Target, the bacterial phosphocarrier protein HPr: MKEVKVKVVNPTGLHARPASLLVKEAAKYKSSITLTKNGKDYNAKSIMSVMAMGAAMGEELVLKVNGEDEDVAVTTIKNLIESFKD

Starting design, a three-helix minibinder of 69 residues: SEDEDVATIAELIKAEADDPANFEDFKASLAELERKADGIPSPRERRFKKRLIAALREERDRVERERAR

Predicted structure:
């Protein structure tokens, strides 16, 4: 299992388009992919879960990835979240 | 565009709502969105989330009607 900190950097946060891009990218991996916000776990492969999490600019999340492809997945997902621009 | 973003989200929502194994989780997430919607400071984002919630409620009601027949 890999666990890293990720910060939301775009002004509008993980809303509509960033949320859909995250979910589509996460779905490519066999590993389980979890984002923790304020002690609650959200499934990064579920659009409903990501939207319910509602991460805002400046919030720090814990990215947890567990599976065969966890090394590639953790790197790709962290970079994606930190690359969003509004 | 906002229209493209809405269409993409709608496709993902319908896929989750149509999965009967996950429908209870779908409803729980909708309730969480409803609780959080009034706290959104941006008027534009609040309007978008309210429209999204309305669409999600229609999907919930559709699935419940289909199961009740």

The site on HPr is largely helical. It has a nonpolar patch (A16, I47, M48, M51 and A52) alongside polar and charged residues, including H15, R17, S20, K24, K40, Y42 and S46. All structures and rankings here are computer predictions, not laboratory measurements. Each candidate makes swaps in the template, the best binder so far, and is ranked against it.

Problem: How does the binder fare with T to E at position 8 in helix 1, plus F to Y at 26 and S to A at 29 in helix 2?

Solution: It ranks about the same, and the template stays. E8 gains a salt bridge to target K24, while Y26 and A29 touch target M48 as their predecessors do. Binder R35 also comes near the like-charged target K40, so gains and costs may cancel.

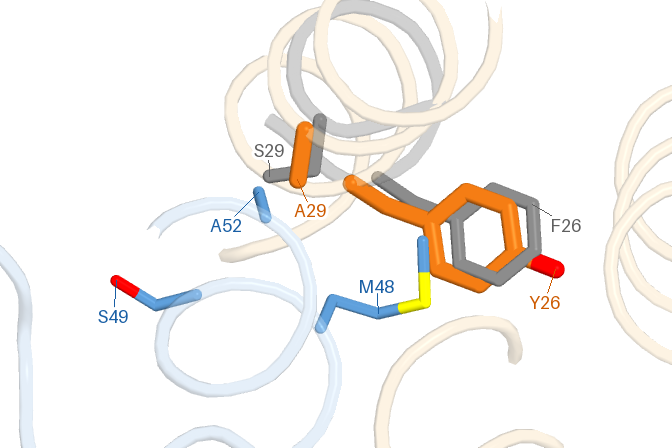
S to A at 29 and F to Y at 26, with old side chains gray, new ones orange, and target M48, S49 and A52 blue. Only one of the repeated predictions is pictured each time, with dashes for its possible hydrogen bonds; the discussion ignores those that don't recur across predictions.

Problem: What follows from I to F at position 9 in helix 1?

Solution: The candidate ranks far better and becomes the template. The ring keeps isoleucine's contacts with target A16, I47 and M51, though not S20, and binder I13 now reaches target I47 and M48. This repacking may explain the gain, although some contacts elsewhere are lost.

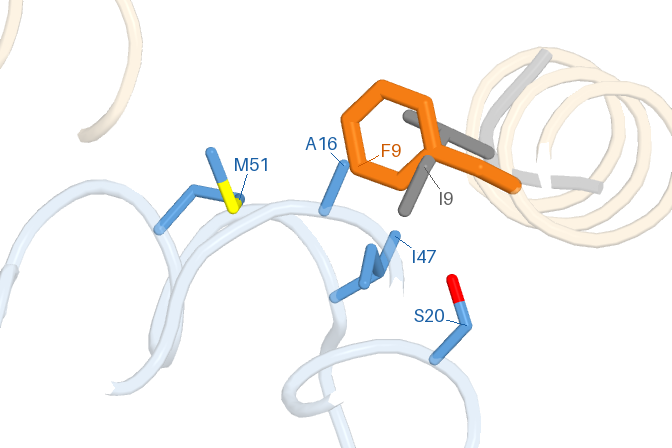
I to F at 9, with target A16, S20, I47 and M51.

Problem: Where does L to A at position 56, in helix 3, place the design?

Solution: It ranks better, and A56 is carried forward. Both side chains touch target M48, but with alanine, binder L30 reaches that methionine too. The smaller residue may let it settle between the binder's helices.

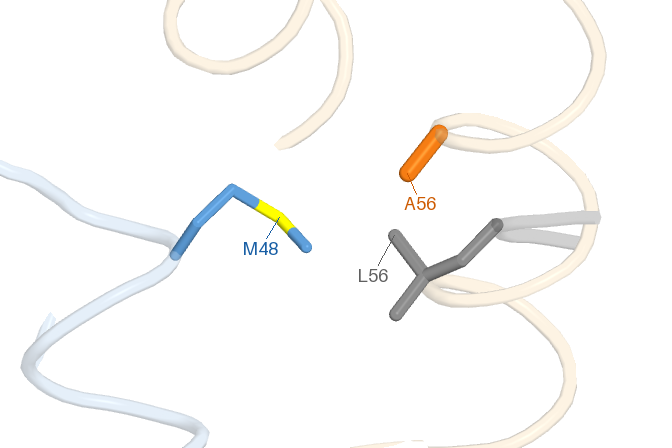
L to A at 56, beside target M48.

Problem: What happens with S to T at position 29 and E to K at 32 in helix 2, plus E to F at 45 in helix 3?

Solution: This combination ranks far worse and is dropped. T29 still meets target M48, and residue 45 shifts from target H15 to T12. K32 loses all of glutamate's contacts, including a salt bridge to target K40 and a hydrogen bond to target Y42. The charge reversal is a likely cause, though it is not tested alone.

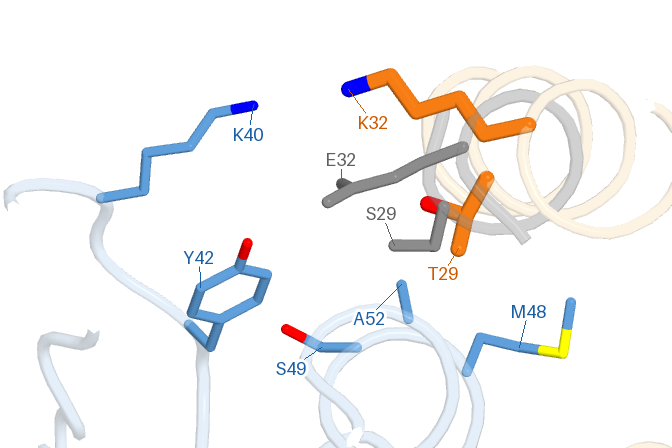
S to T at 29 and E to K at 32, with target K40, Y42, M48, S49 and A52.

Problem: How does L to T at position 12, in helix 1, compare?

Solution: Threonine ranks worse, so leucine stays. L12 lies against target S20 and I47, whereas threonine reaches only I47. The shorter, more polar side chain probably covers this surface less well.

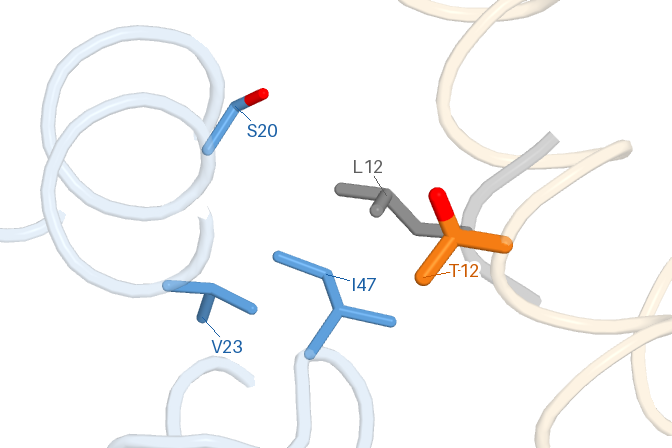
L to T at 12, with target S20, V23 and I47.

Problem: What is the effect of F to I at position 9?

Solution: The candidate ranks better and is the new template. The restored isoleucine keeps target A16, I47 and M51 but gives up the ring's contacts with A19 and S20. The contacts do not explain the reversed preference. Position 56 now holds alanine, so the best fit at 9 may depend on the surrounding packing.

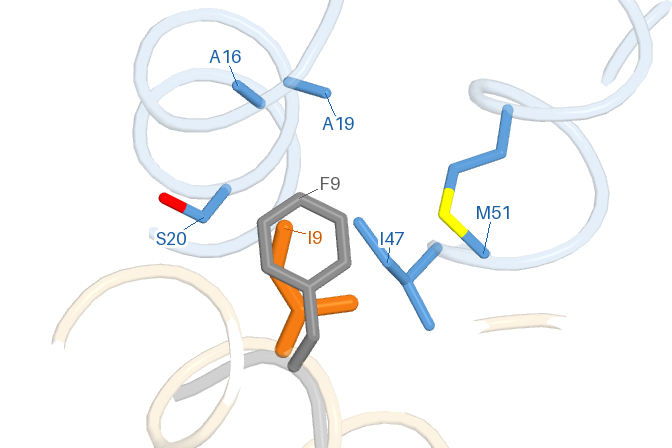
F to I at 9, with target A16, A19, S20, I47 and M51.

Problem: How does F to K at position 48, in helix 3, turn out?

Solution: The ranking is essentially unchanged, and F48 remains. Lysine touches target A16 as the ring does, plausibly through the nonpolar stretch of its side chain.

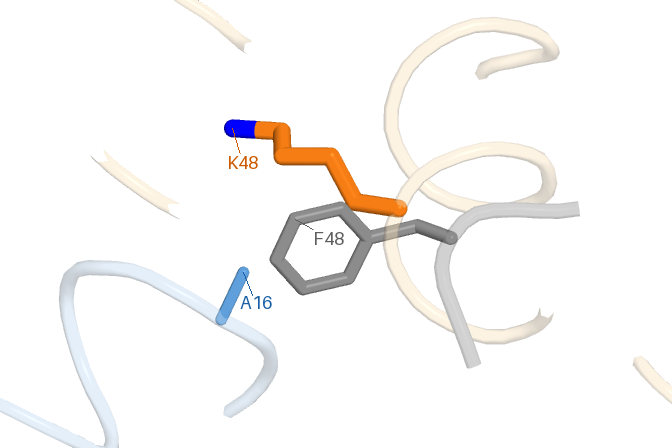
F to K at 48, beside target A16.

Problem: And F to Q at position 48?

Solution: This also ranks level with the template and is not kept. Glutamine only grazes target A16, which suggests that the ring's contact there contributes little in this template.

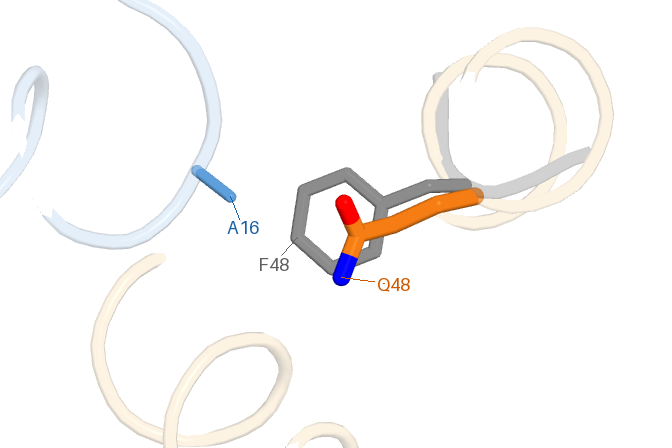
F to Q at 48, beside target A16.

Problem: What comes of one swap per helix: T to A at position 8, L to M at 33 and E to R at 58?

Solution: The candidate ranks about the same, leaving the template in place. A8 loses threonine's faint contact with target S20 and K24, and residue 58 has no lasting contact in either form. M33 keeps leucine's hold on target M51 and A52 and adds M48, so either nonpolar side chain seems to fit.

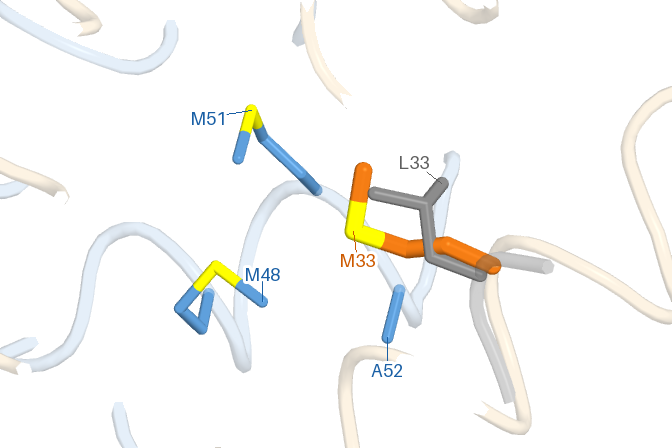
L to M at 33, with target M48, M51 and A52.

Problem: Where does E to Q at position 16, in helix 1, rank?

Solution: It roughly ties, and E16 stays. Glutamate hydrogen-bonds to target S46 and the backbone of I47. Glutamine keeps the I47 bond, still touches S46 and bonds to the backbone of target K45. Hydrogen bonding may therefore matter more here than charge.

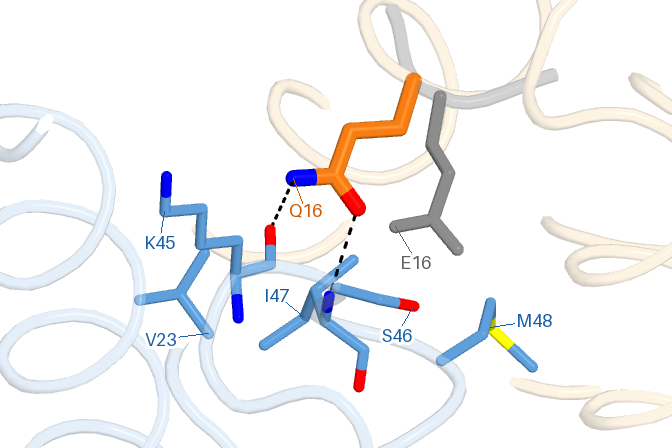
E to Q at 16, with target V23, K45, S46, I47 and M48.

Problem: What does I to Y at position 9 do?

Solution: Tyrosine ranks far worse and is discarded. It keeps contact with target A16 and I47, adds S20 and hydrogen-bonds to the A16 backbone, but loses M51. Since phenylalanine does well in an earlier template, size alone is an unlikely explanation. Placing a hydroxyl against this nonpolar patch may cost more than the bond repays.

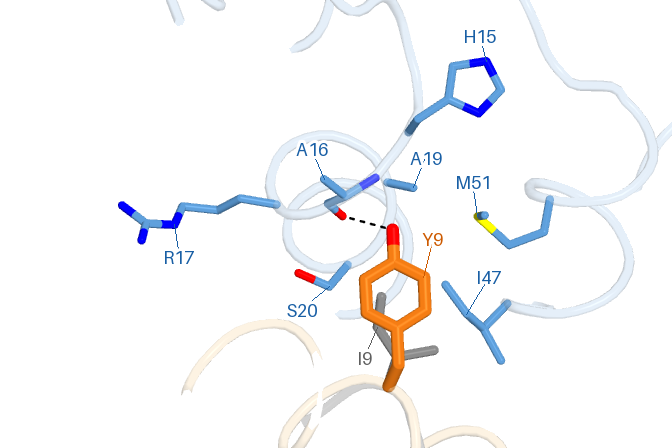
I to Y at 9, with target residues including A16, S20, I47 and M51.

Problem: How does the binder respond to L to D at position 12?

Solution: It ranks worse, and leucine is retained. Aspartate still touches target I47, and replaces leucine's packing on target S20 and K24 with a hydrogen bond and a salt bridge. As with threonine, the loss of nonpolar bulk probably hurts, and the polar links appear not to compensate.

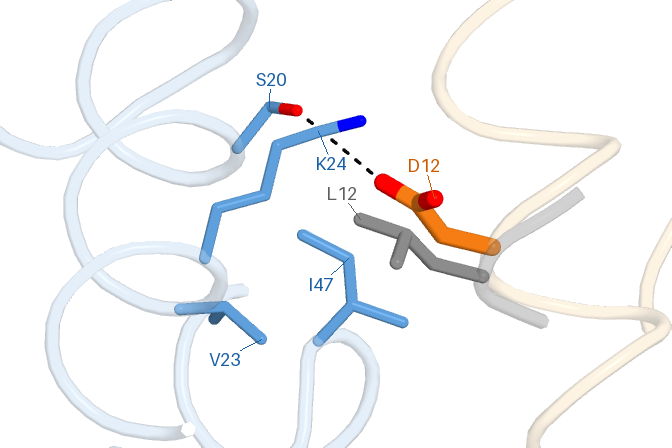
L to D at 12, with target S20, V23, K24 and I47.

Problem: What about N to R at position 22 and K to N at 36 in helix 2, with E to I at 45 in helix 3?

Solution: The ranking hardly moves, so none is adopted. Residue 22, previously clear of the target, bonds to the backbone of target K45, while residue 36 loses its bond to the backbone of target A52. I45 gives up a hydrogen bond to target H15 but rests against it and target T12. These changes may offset one another.

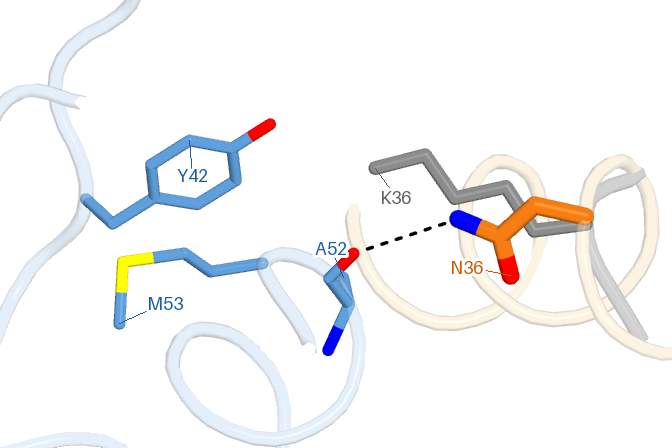
K to N at 36, with target Y42, A52 and M53.

Problem: How do D to S at position 5 and E to R at 16 in helix 1 fare together with F to R at 26 in helix 2?

Solution: They rank far worse, and the template stands. Residue 5 loses its salt bridge to target R17, residue 16 its hydrogen bonds to target S46 and I47, and residue 26 its packing on target M48. All three replacements merely brush the target, so no single swap can be blamed.

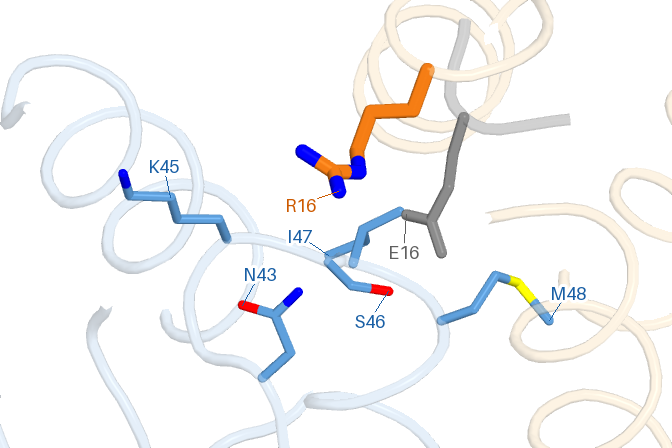
E to R at 16, with target N43, K45, S46, I47 and M48.

Problem: What results from N to A at position 22 in helix 2, with E to I at 45 and L to V at 52 in helix 3?

Solution: The candidate ranks better, and all three swaps enter the template. Residue 22 stays off the interface, I45 lies against target H15 without glutamate's hydrogen bond, and V52 keeps leucine's contact with target M51. Binder F48 now reaches both of those target residues. Helix 3 may sit more snugly, but the credit belongs to the set.

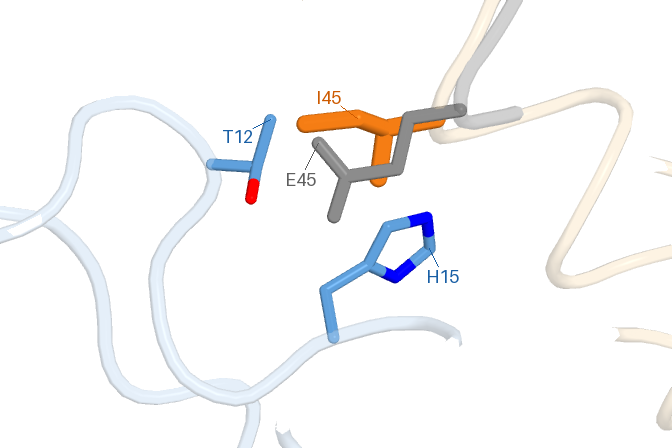
E to I at 45, with target T12 and H15.

Problem: How does E to H at position 16 compare?

Solution: Histidine ranks far worse, so glutamate remains. The ring only skims target S46, losing the hydrogen bonds to target S46 and I47 and the contact with M48. It probably lacks the reach and geometry that glutamate and glutamine share.

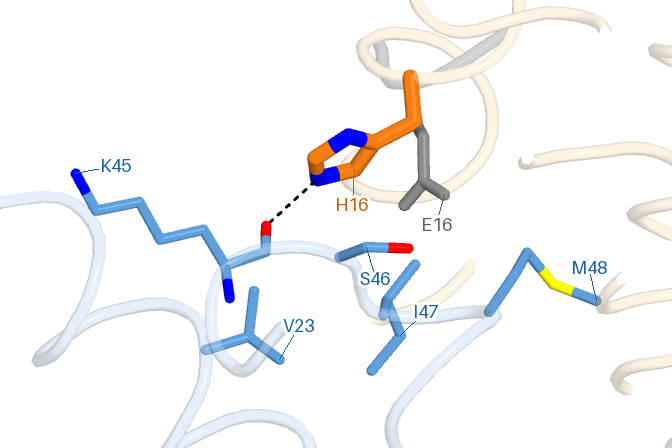
E to H at 16, with target V23, K45, S46, I47 and M48.

Problem: What is the outcome of D to L at position 5?

Solution: The swap ranks far worse and is not kept. Leucine still touches target R17 and adds A16, while binder L12 loses contact with target K24. These contacts do not readily explain so large a drop. Removing a negative charge beside the arginine may contribute, although this template shows no salt bridge there.

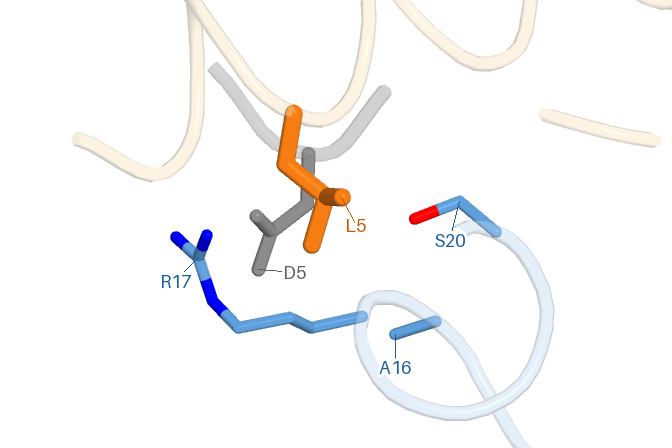
D to L at 5, with target A16, R17 and S20.

The best design overall carries N to A at 22, E to I at 45, L to V at 52 and L to A at 56. It ranks far better than the start, and its interface is predicted with confidence.

Final sequence: SEDEDVATIAELIKAEADDPAAFEDFKASLAELERKADGIPSPRIRRFKKRVIAAAREERDRVERERAR

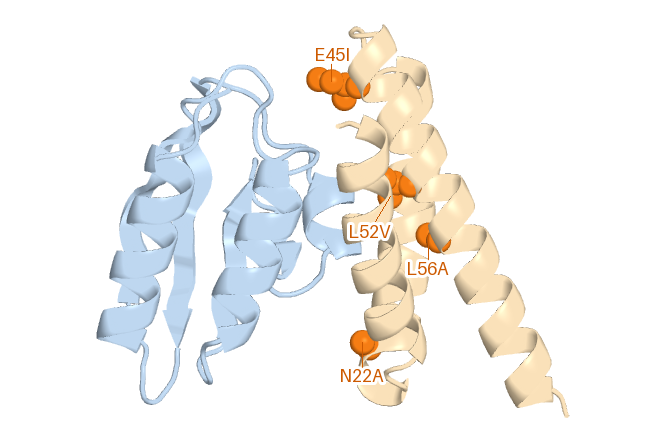
The final complex, with the target pale blue, the binder pale orange and side chains that differ from the start as orange spheres.

The predictions favor a binder that covers HPr's nonpolar patch with well-fitted nonpolar side chains. Binder I9 and L12 cover target I47, and binder L33 lies on target M51 and A52. Binder I13, F26, S29, L30 and A56 surround target M48, with alanine preferred to leucine at 56. Once that alanine is present, isoleucine outranks phenylalanine at 9. Binder I45 and V52, favored as a set with A22, meet target H15 and M51 respectively, while binder position 48 tolerates polar residues in the template where they are tried.

Around the patch, the predictions favor glutamate or glutamine at 16 to bond with the backbone of target I47, aspartate at 5 beside target R17, and probably glutamate at 32 facing target K40 and Y42. They disfavor tyrosine at 9, short polar residues at 12, histidine at 16 and leucine at 5. Positive charges at 16, 26 and 32 also look best avoided, although that evidence comes only from combined swaps.